Q: Which surface of the target does this minibinder cover? The target is a Cro/Cl family transcriptional regulator from Neisseriaceae, possibly just one domain of it.

Target sequence: MTITEFLEARQMTVNAFSRLLGCHQPDLTRWAKGTRPVPAHWCVAIEQKTDGAVTRKELRPHDYAQIWPELAA

Starting binder, 85 residues: MVTEAEIRAVLRELKRAFESGRARSPEDPEAQRIARRLRRLLREAAREYSILELSRIASDAFPSDNPRADRGLELADGLIVRASQ

Structure prediction before any mutation:
Amino acid sequence: MTITEFLEARQMTVNAFSRLLGCHQPDLTRWAKGTRPVPAHWCVAIEQKTDGAVTRKELRPHDYAQIWPELAA
Amino acid sequence: MVTEAEIRAVLRELKRAFESGRARSPEDPEAQRIARRLRRLLREAAREYSILELSRIASDAFPSDNPRADRGLELADGLIVRASQ
Repeated sequence: MTITEFLEARQMTVNAFSRLLGCHQPDLTRWAKGTRPVPAHWCVAIEQKTDGAVTRKELRPHDYAQIWPELAA
Repeated sequence: MVTEAEIRAVLRELKRAFESGRARSPEDPEAQRIARRLRRLLREAAREYSILELSRIASDAFPSDNPRADRGLELADGLIVRASQ
């Protein structure tokens, strides 16, 4: 699911999720909107903190296989 | 050997070009001039740094206070992925 869908499903604010991740809230807002690329290391952290609900593939659908070749198989 | 400081310096140059309006798109001559330097540097850096490390360096060089810089970060991020192939 997308970041936005995850926040809706968990009834969680962007502020609360940014604190859980340890990231800067404006970054998370722009990642959710798709206006700023999600850095590869934050993709890993988001997947882990959402227990797999928001995946690295979902966060970078156009190049995840180049970054994590094991996901292409 | 390419250092994190060298990578950050060129990344910050790209950031400033977009913030100042000297570059308005990745295709602008100023952006392309900096991108050519960055591409060369990242090819060397990929021998020493993982894609995750380069991603962290780029993220740190582009604090999120100015949305105009996001286009520059997008350009840098694409160069990192290509250099790490």

A: It covers the target's loop from R36 to P39, the helix beside it bearing A40 and H41, and two flanking patches, one around D27 and R30 and the other around R60, Q66 and I67. The binder uses its third and fourth helices and the loop between them. All structures and outcomes here are computed predictions, with no experimental check.

Q: With that design as the baseline, what does P63→A do in the binder's connecting loop?

A: Computed binding goes down. P63 only grazes the target's R36, yet the mutant has no reliable placement on the target. Proline restricts the backbone, so it may help by holding the loop in shape.

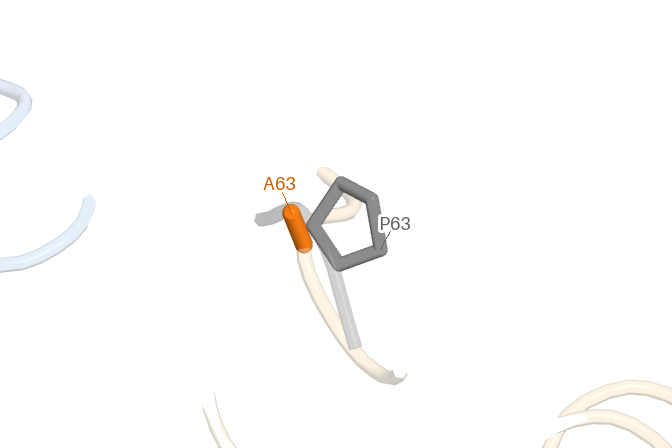
P63→A, with the old side chain gray and the new one orange; target residues, blue in close-ups, are too distant to appear here. Throughout, dashed lines are the polar contacts of just the one model drawn; a bond that most other predictions lack is treated as absent in the text.

Q: What about R56→E with F62→L, both in helix 3?

A: The pair is predicted to destabilize the complex. In the baseline, R56 rests against the target's H41, and the F62 backbone hydrogen-bonds to the target's R36. The mutant's pose is uncertain, and the charge reversal cannot be separated from the loss of the aromatic ring.

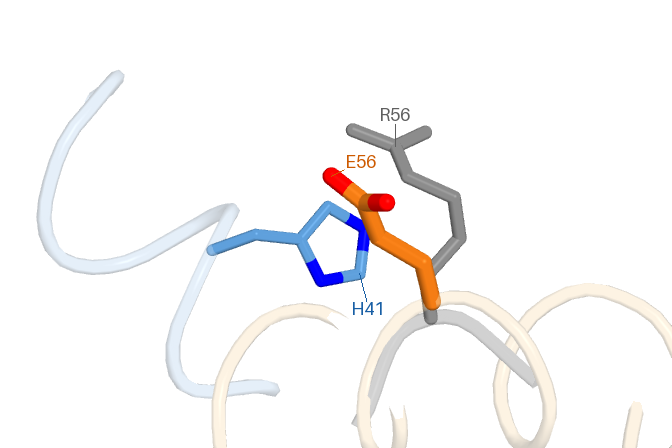
R56→E beside target H41, with the mutant overlaid on the baseline pose.

Q: And R56→Q alone?

A: Computed binding drops, and no dependable pose emerges. Glutamine is polar but shorter and uncharged, which suggests that arginine's reach or charge matters near the target's H41.

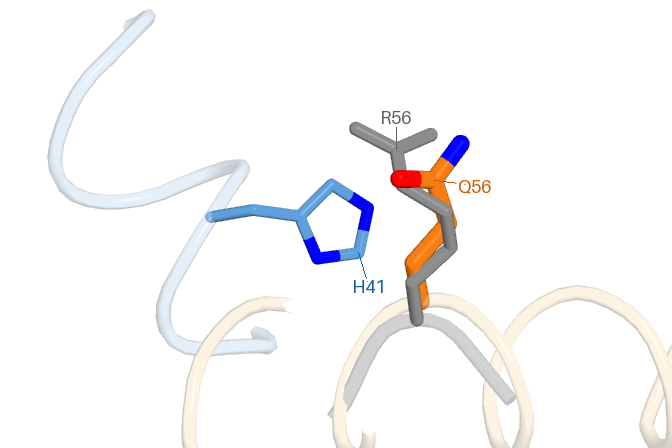
R56→Q beside target H41.

Q: How does L52→V fare, a turn earlier in that helix?

A: It is predicted to destabilize the complex. L52 lies against the target's A40, whose small methyl group may be beyond valine's reach, though the mutant's placement is too uncertain to confirm that.

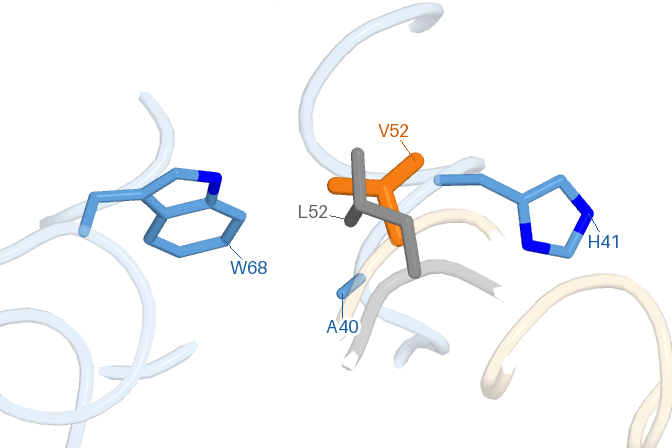
L52→V with target A40, H41 and W68.

Q: Suppose L52→Y comes with R56→S?

A: Computed binding falls, with no clear pose to replace the contacts on the target's A40 and H41. Tyrosine may crowd the first and serine may fall short of the second, but either swap could be responsible.

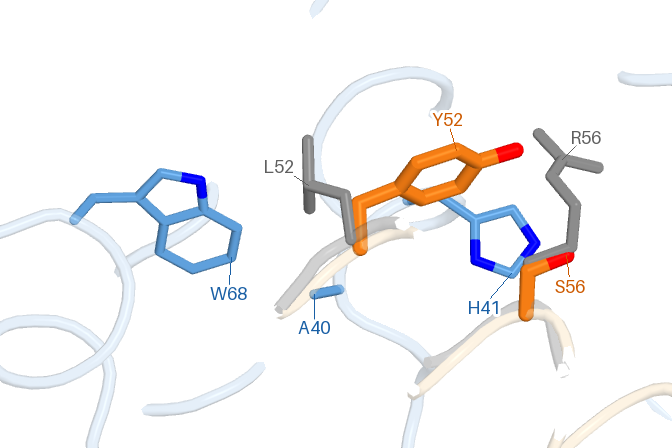
L52→Y and R56→S overlaid on the baseline pose, near target A40, H41 and W68.

Q: What happens with S59→Q, further along helix 3?

A: This swap is predicted to destabilize the complex. S59 sits against the target's P39, and the mutant cannot be placed reliably. There may be room here only for a small side chain.

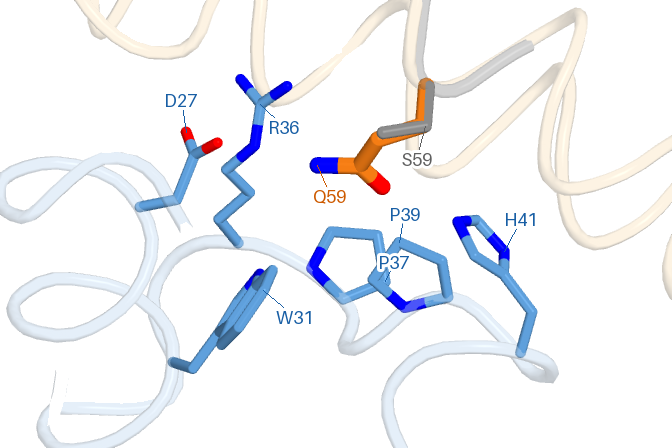
S59→Q overlaid on the baseline pose, with target residues including R36, P37, P39 and H41.

Q: And V81→E, in helix 4?

A: Computed binding goes down. V81 packs against the target's Q66 and I67, whereas the mutant has no settled pose. Glutamate would bring a charge to a largely nonpolar contact near the target's acidic D63, a plausible cost.

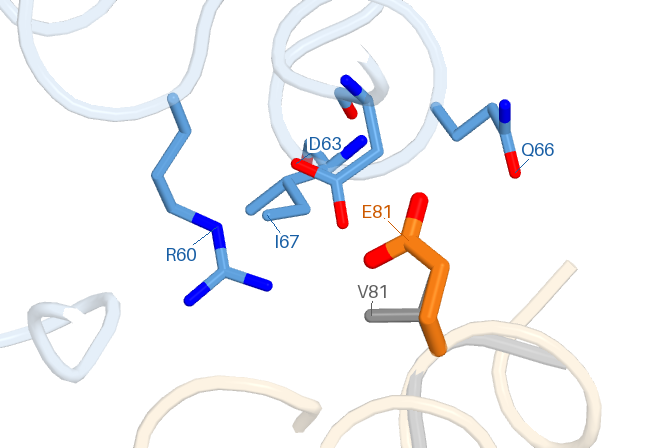
V81→E overlaid on the baseline pose, near target R60, D63, Q66 and I67.

Q: What do P67→I and D77→N do in the same helix?

A: Together they are predicted to destabilize the complex, leaving its arrangement unclear. The binder's P67 brushes the target's R30. D77 touches the target's P37 and forms a salt bridge with its R60, although the target's like-charged D63 is close. Asparagine would remove both attraction and repulsion, and losing proline may separately alter the start of the helix.

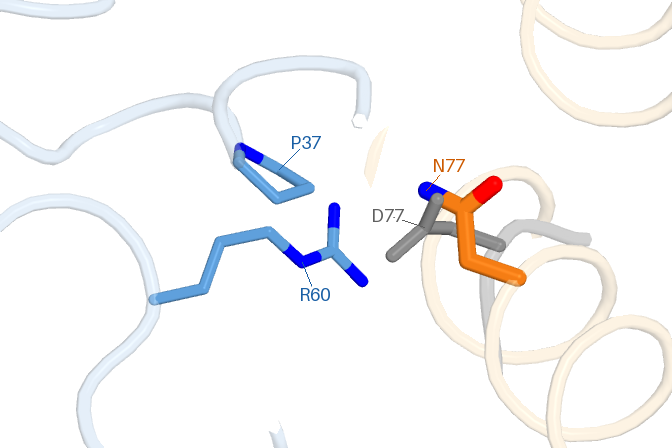
D77→N with target P37 and R60.

Q: How about P63→D and S64→D in the binder's loop?

A: Computed binding declines, and the mutant lacks a trustworthy pose. P63 skims the target's R36, while S64 hydrogen-bonds to the target's D27 and, through backbone, to its R30. The new acids might repel that D27, or the loop might need its proline.

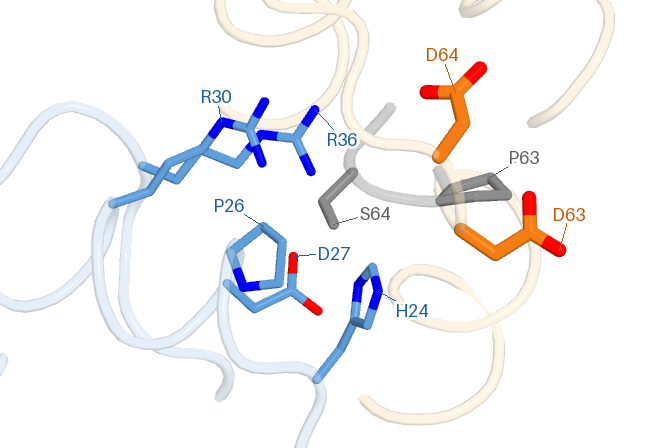
P63→D and S64→D with target H24, P26, D27, R30 and R36.

Q: Back in helix 3, what comes of R56→N with F62→W?

A: The prediction is a destabilized complex with no well-defined pose. Asparagine may not reach the target's H41 as arginine does. Tryptophan could in principle keep the backbone bond to the target's R36, but its bulk might shift the helix.

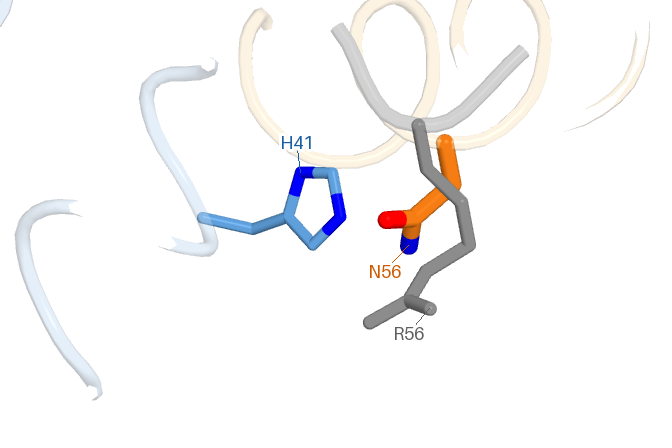
R56→N overlaid on the baseline pose, beside target H41.

Q: What about D77→E with V81→L, in helix 4?

A: Computed binding goes down, and the pose becomes uncertain. Both swaps preserve chemical character, so geometry is the likelier problem, either at the salt bridge to the target's R60 or in the packing on its Q66 and I67.

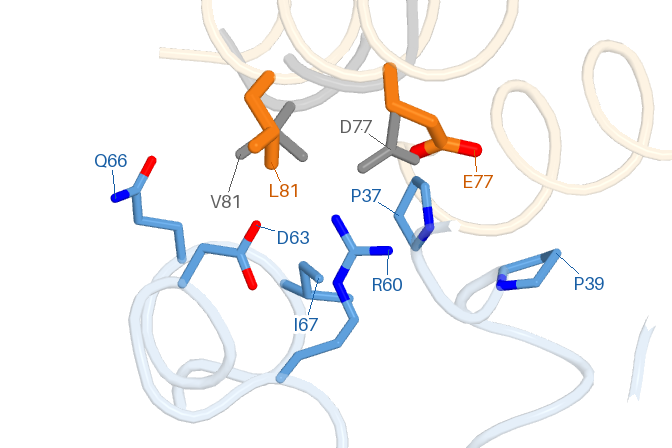
D77→E and V81→L with target residues including P37, R60, Q66 and I67.

Q: And E74→A with V81→I, also in helix 4?

A: This pair is predicted to stabilize the complex, and the mutant becomes the baseline. E74 hardly meets the target's P37, whereas A74 packs against it, and I81 keeps valine's contacts with the target's Q66 and I67. A methyl group may suit the proline ring better than an acid does, and isoleucine adds a carbon while keeping valine's branching. Neither swap can be credited alone.

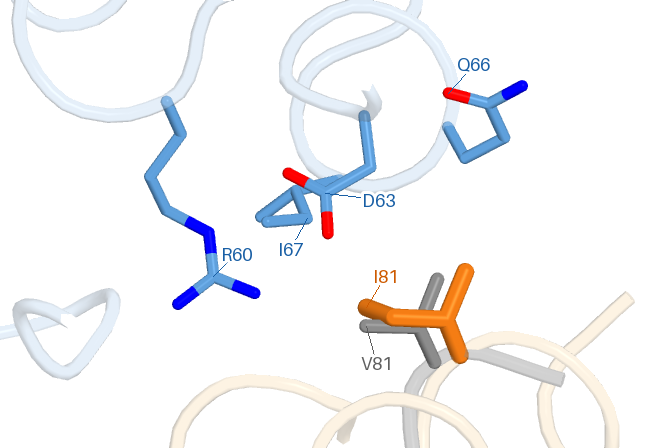
V81→I with target R60, D63, Q66 and I67.

Q: From there, what do L52→M in helix 3 and P63→Q in the loop do?

A: Computed binding falls. The baseline has L52 against the target's A40 and P63 lightly on its R36, but the mutant's contacts cannot be read with confidence. Both replacements are more flexible, which may make the interface harder to order.

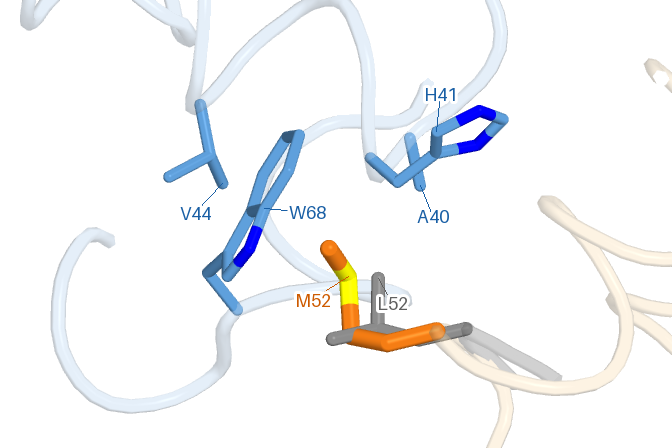
L52→M with target A40, H41, V44 and W68.

Q: How does R56→D fare alongside the reversal A74→E?

A: It is predicted to destabilize the complex severely, and no credible pose remains. Acids replace the residues that lie against the target's H41 and P37. Earlier mutants give reason to suspect both swaps, but their shares are unknown.

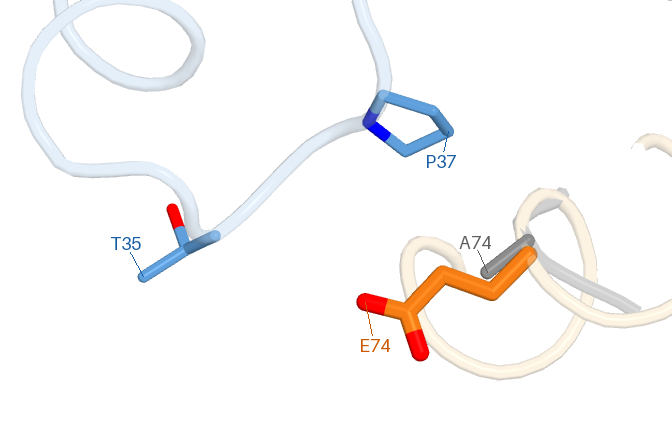
A74→E overlaid on the baseline pose, near target T35 and P37.

Q: And R56→Y by itself?

A: Computed binding goes down, and the binder adopts a different pose. Instead of meeting the target's H41, Y56 hydrogen-bonds to its T4 and packs against its V14, T29 and K33. New contacts at one residue need not mean a better interface overall, and R56 stays.

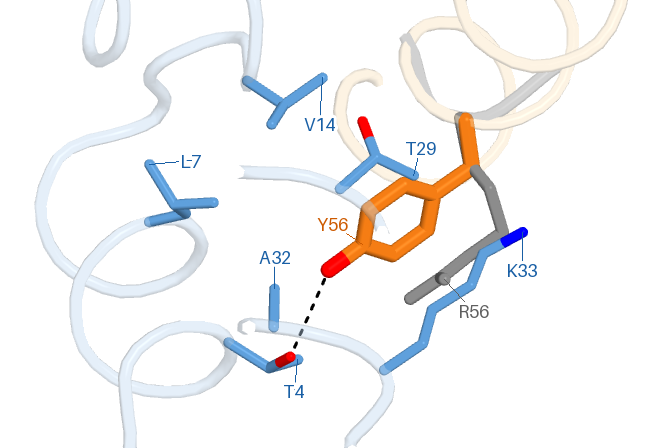
R56→Y near target T4, V14, T29 and K33, with the old binder overlaid on the new pose.

Q: What does L52→I do in helix 3?

A: Computed binding goes up, so I52 joins the baseline. Leucine packs against the target's A40, while isoleucine makes only glancing contact with its A40, I67 and W68. These contacts do not readily explain the gain.

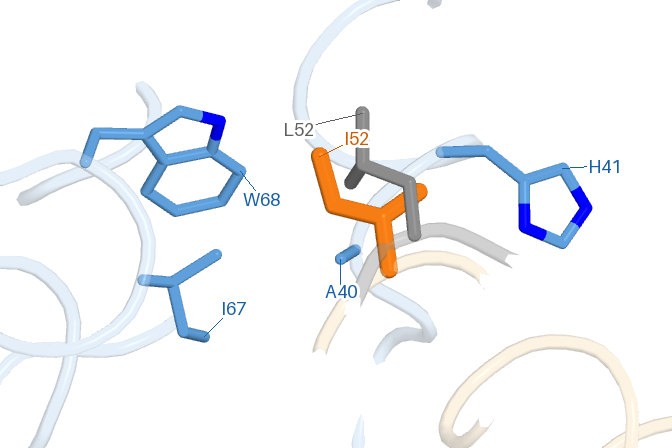
L52→I with target A40, H41, I67 and W68.

Q: What about D77→S with S84→H, in helix 4?

A: They are predicted to destabilize the complex greatly, leaving no reliable pose. S84 has no persistent target contact, while D77 touches the target's P37 and pairs with its R60. Losing that salt bridge is the likelier cause, though histidine may contribute.

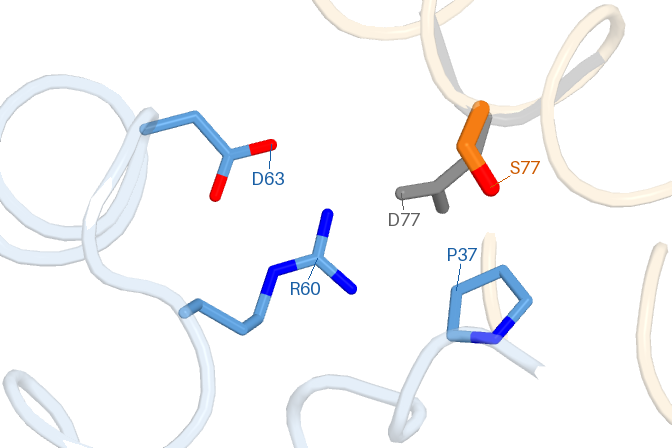
D77→S overlaid on the baseline pose, near target P37, R60 and D63.

Q: And L11→A in helix 1, with the reversal I52→L?

A: The combination is predicted to stabilize the complex and becomes the baseline. Neither L11 nor A11 contacts the target steadily, while the restored L52 packs against the target's A40 and V44. The binder's S55 gains hydrogen bonds to the backbone and side chain of the target's H41, and the binder's D60 bonds to that histidine too. In exchange, S64 loses a hydrogen bond to the target's D27, and A74 and I81 lose packing on the target's P37 and D63, respectively.

Only A11 distinguishes this mutant from the earlier E74→A, V81→I baseline, so it appears to help indirectly, perhaps by changing how the binder's helices sit together.

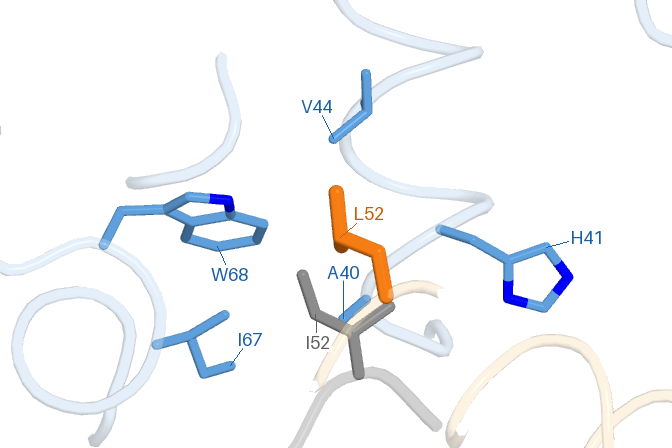
I52→L with target A40, H41, V44, I67 and W68.

Q: What happens with D77→V in helix 4?

A: Computed binding drops sharply, and the mutant has no convincing pose. Valine would relieve any repulsion from the target's D63 but cannot form the salt bridge with its R60. This single swap suggests that the attraction matters more.

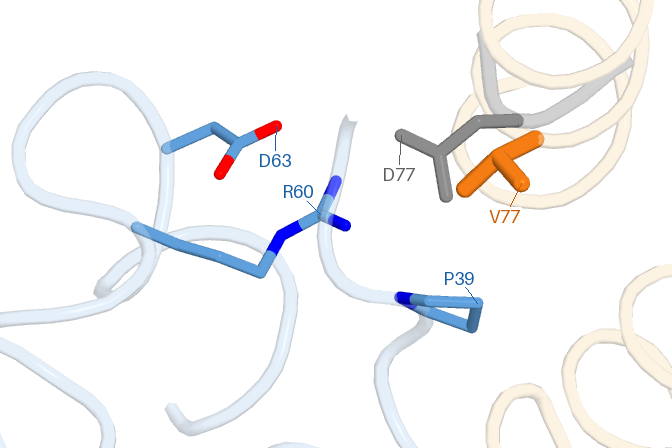
D77→V overlaid on the baseline pose, near target P39, R60 and D63.

Q: Which design comes out best overall?

A: The one carrying L11→A, E74→A and V81→I, with leucine back at position 52. Its computed binding is far above that of the start, and its interface is predicted with confidence.

Final binder: MVTEAEIRAVARELKRAFESGRARSPEDPEAQRIARRLRRLLREAAREYSILELSRIASDAFPSDNPRADRGLALADGLIIRASQ

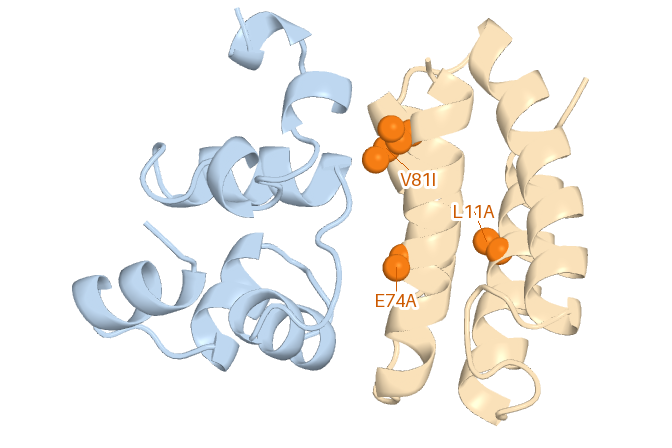
The whole final complex, with the target pale blue, the binder pale orange and side chains that differ from the start as orange spheres.

Q: So what does this target want from a binder?

A: The predictions favor acids facing its arginines: binder D77 against target R60, and binder D70, never varied here, against target R30 and R36. They favor aliphatic packing, with leucine or isoleucine at binder position 52 by target A40, binder L73 on target R36 and P37, and binder I51 and I81 on target I67. Around the target's H41, the best model has hydrogen bonds from binder S55 and D60 and packing from binder R56, with a small S59 against the target's P39. Proline suits binder position 63, and alanine appears helpful at 11, away from the interface, and possibly at 74.

On the binder, the predictions argue against replacing D77 or R56, shortening position 52 to valine, enlarging 59 to glutamine, or adding acids at 81 or in the connecting loop. Negative charge seems useful only where a suitable target partner is placed to meet it.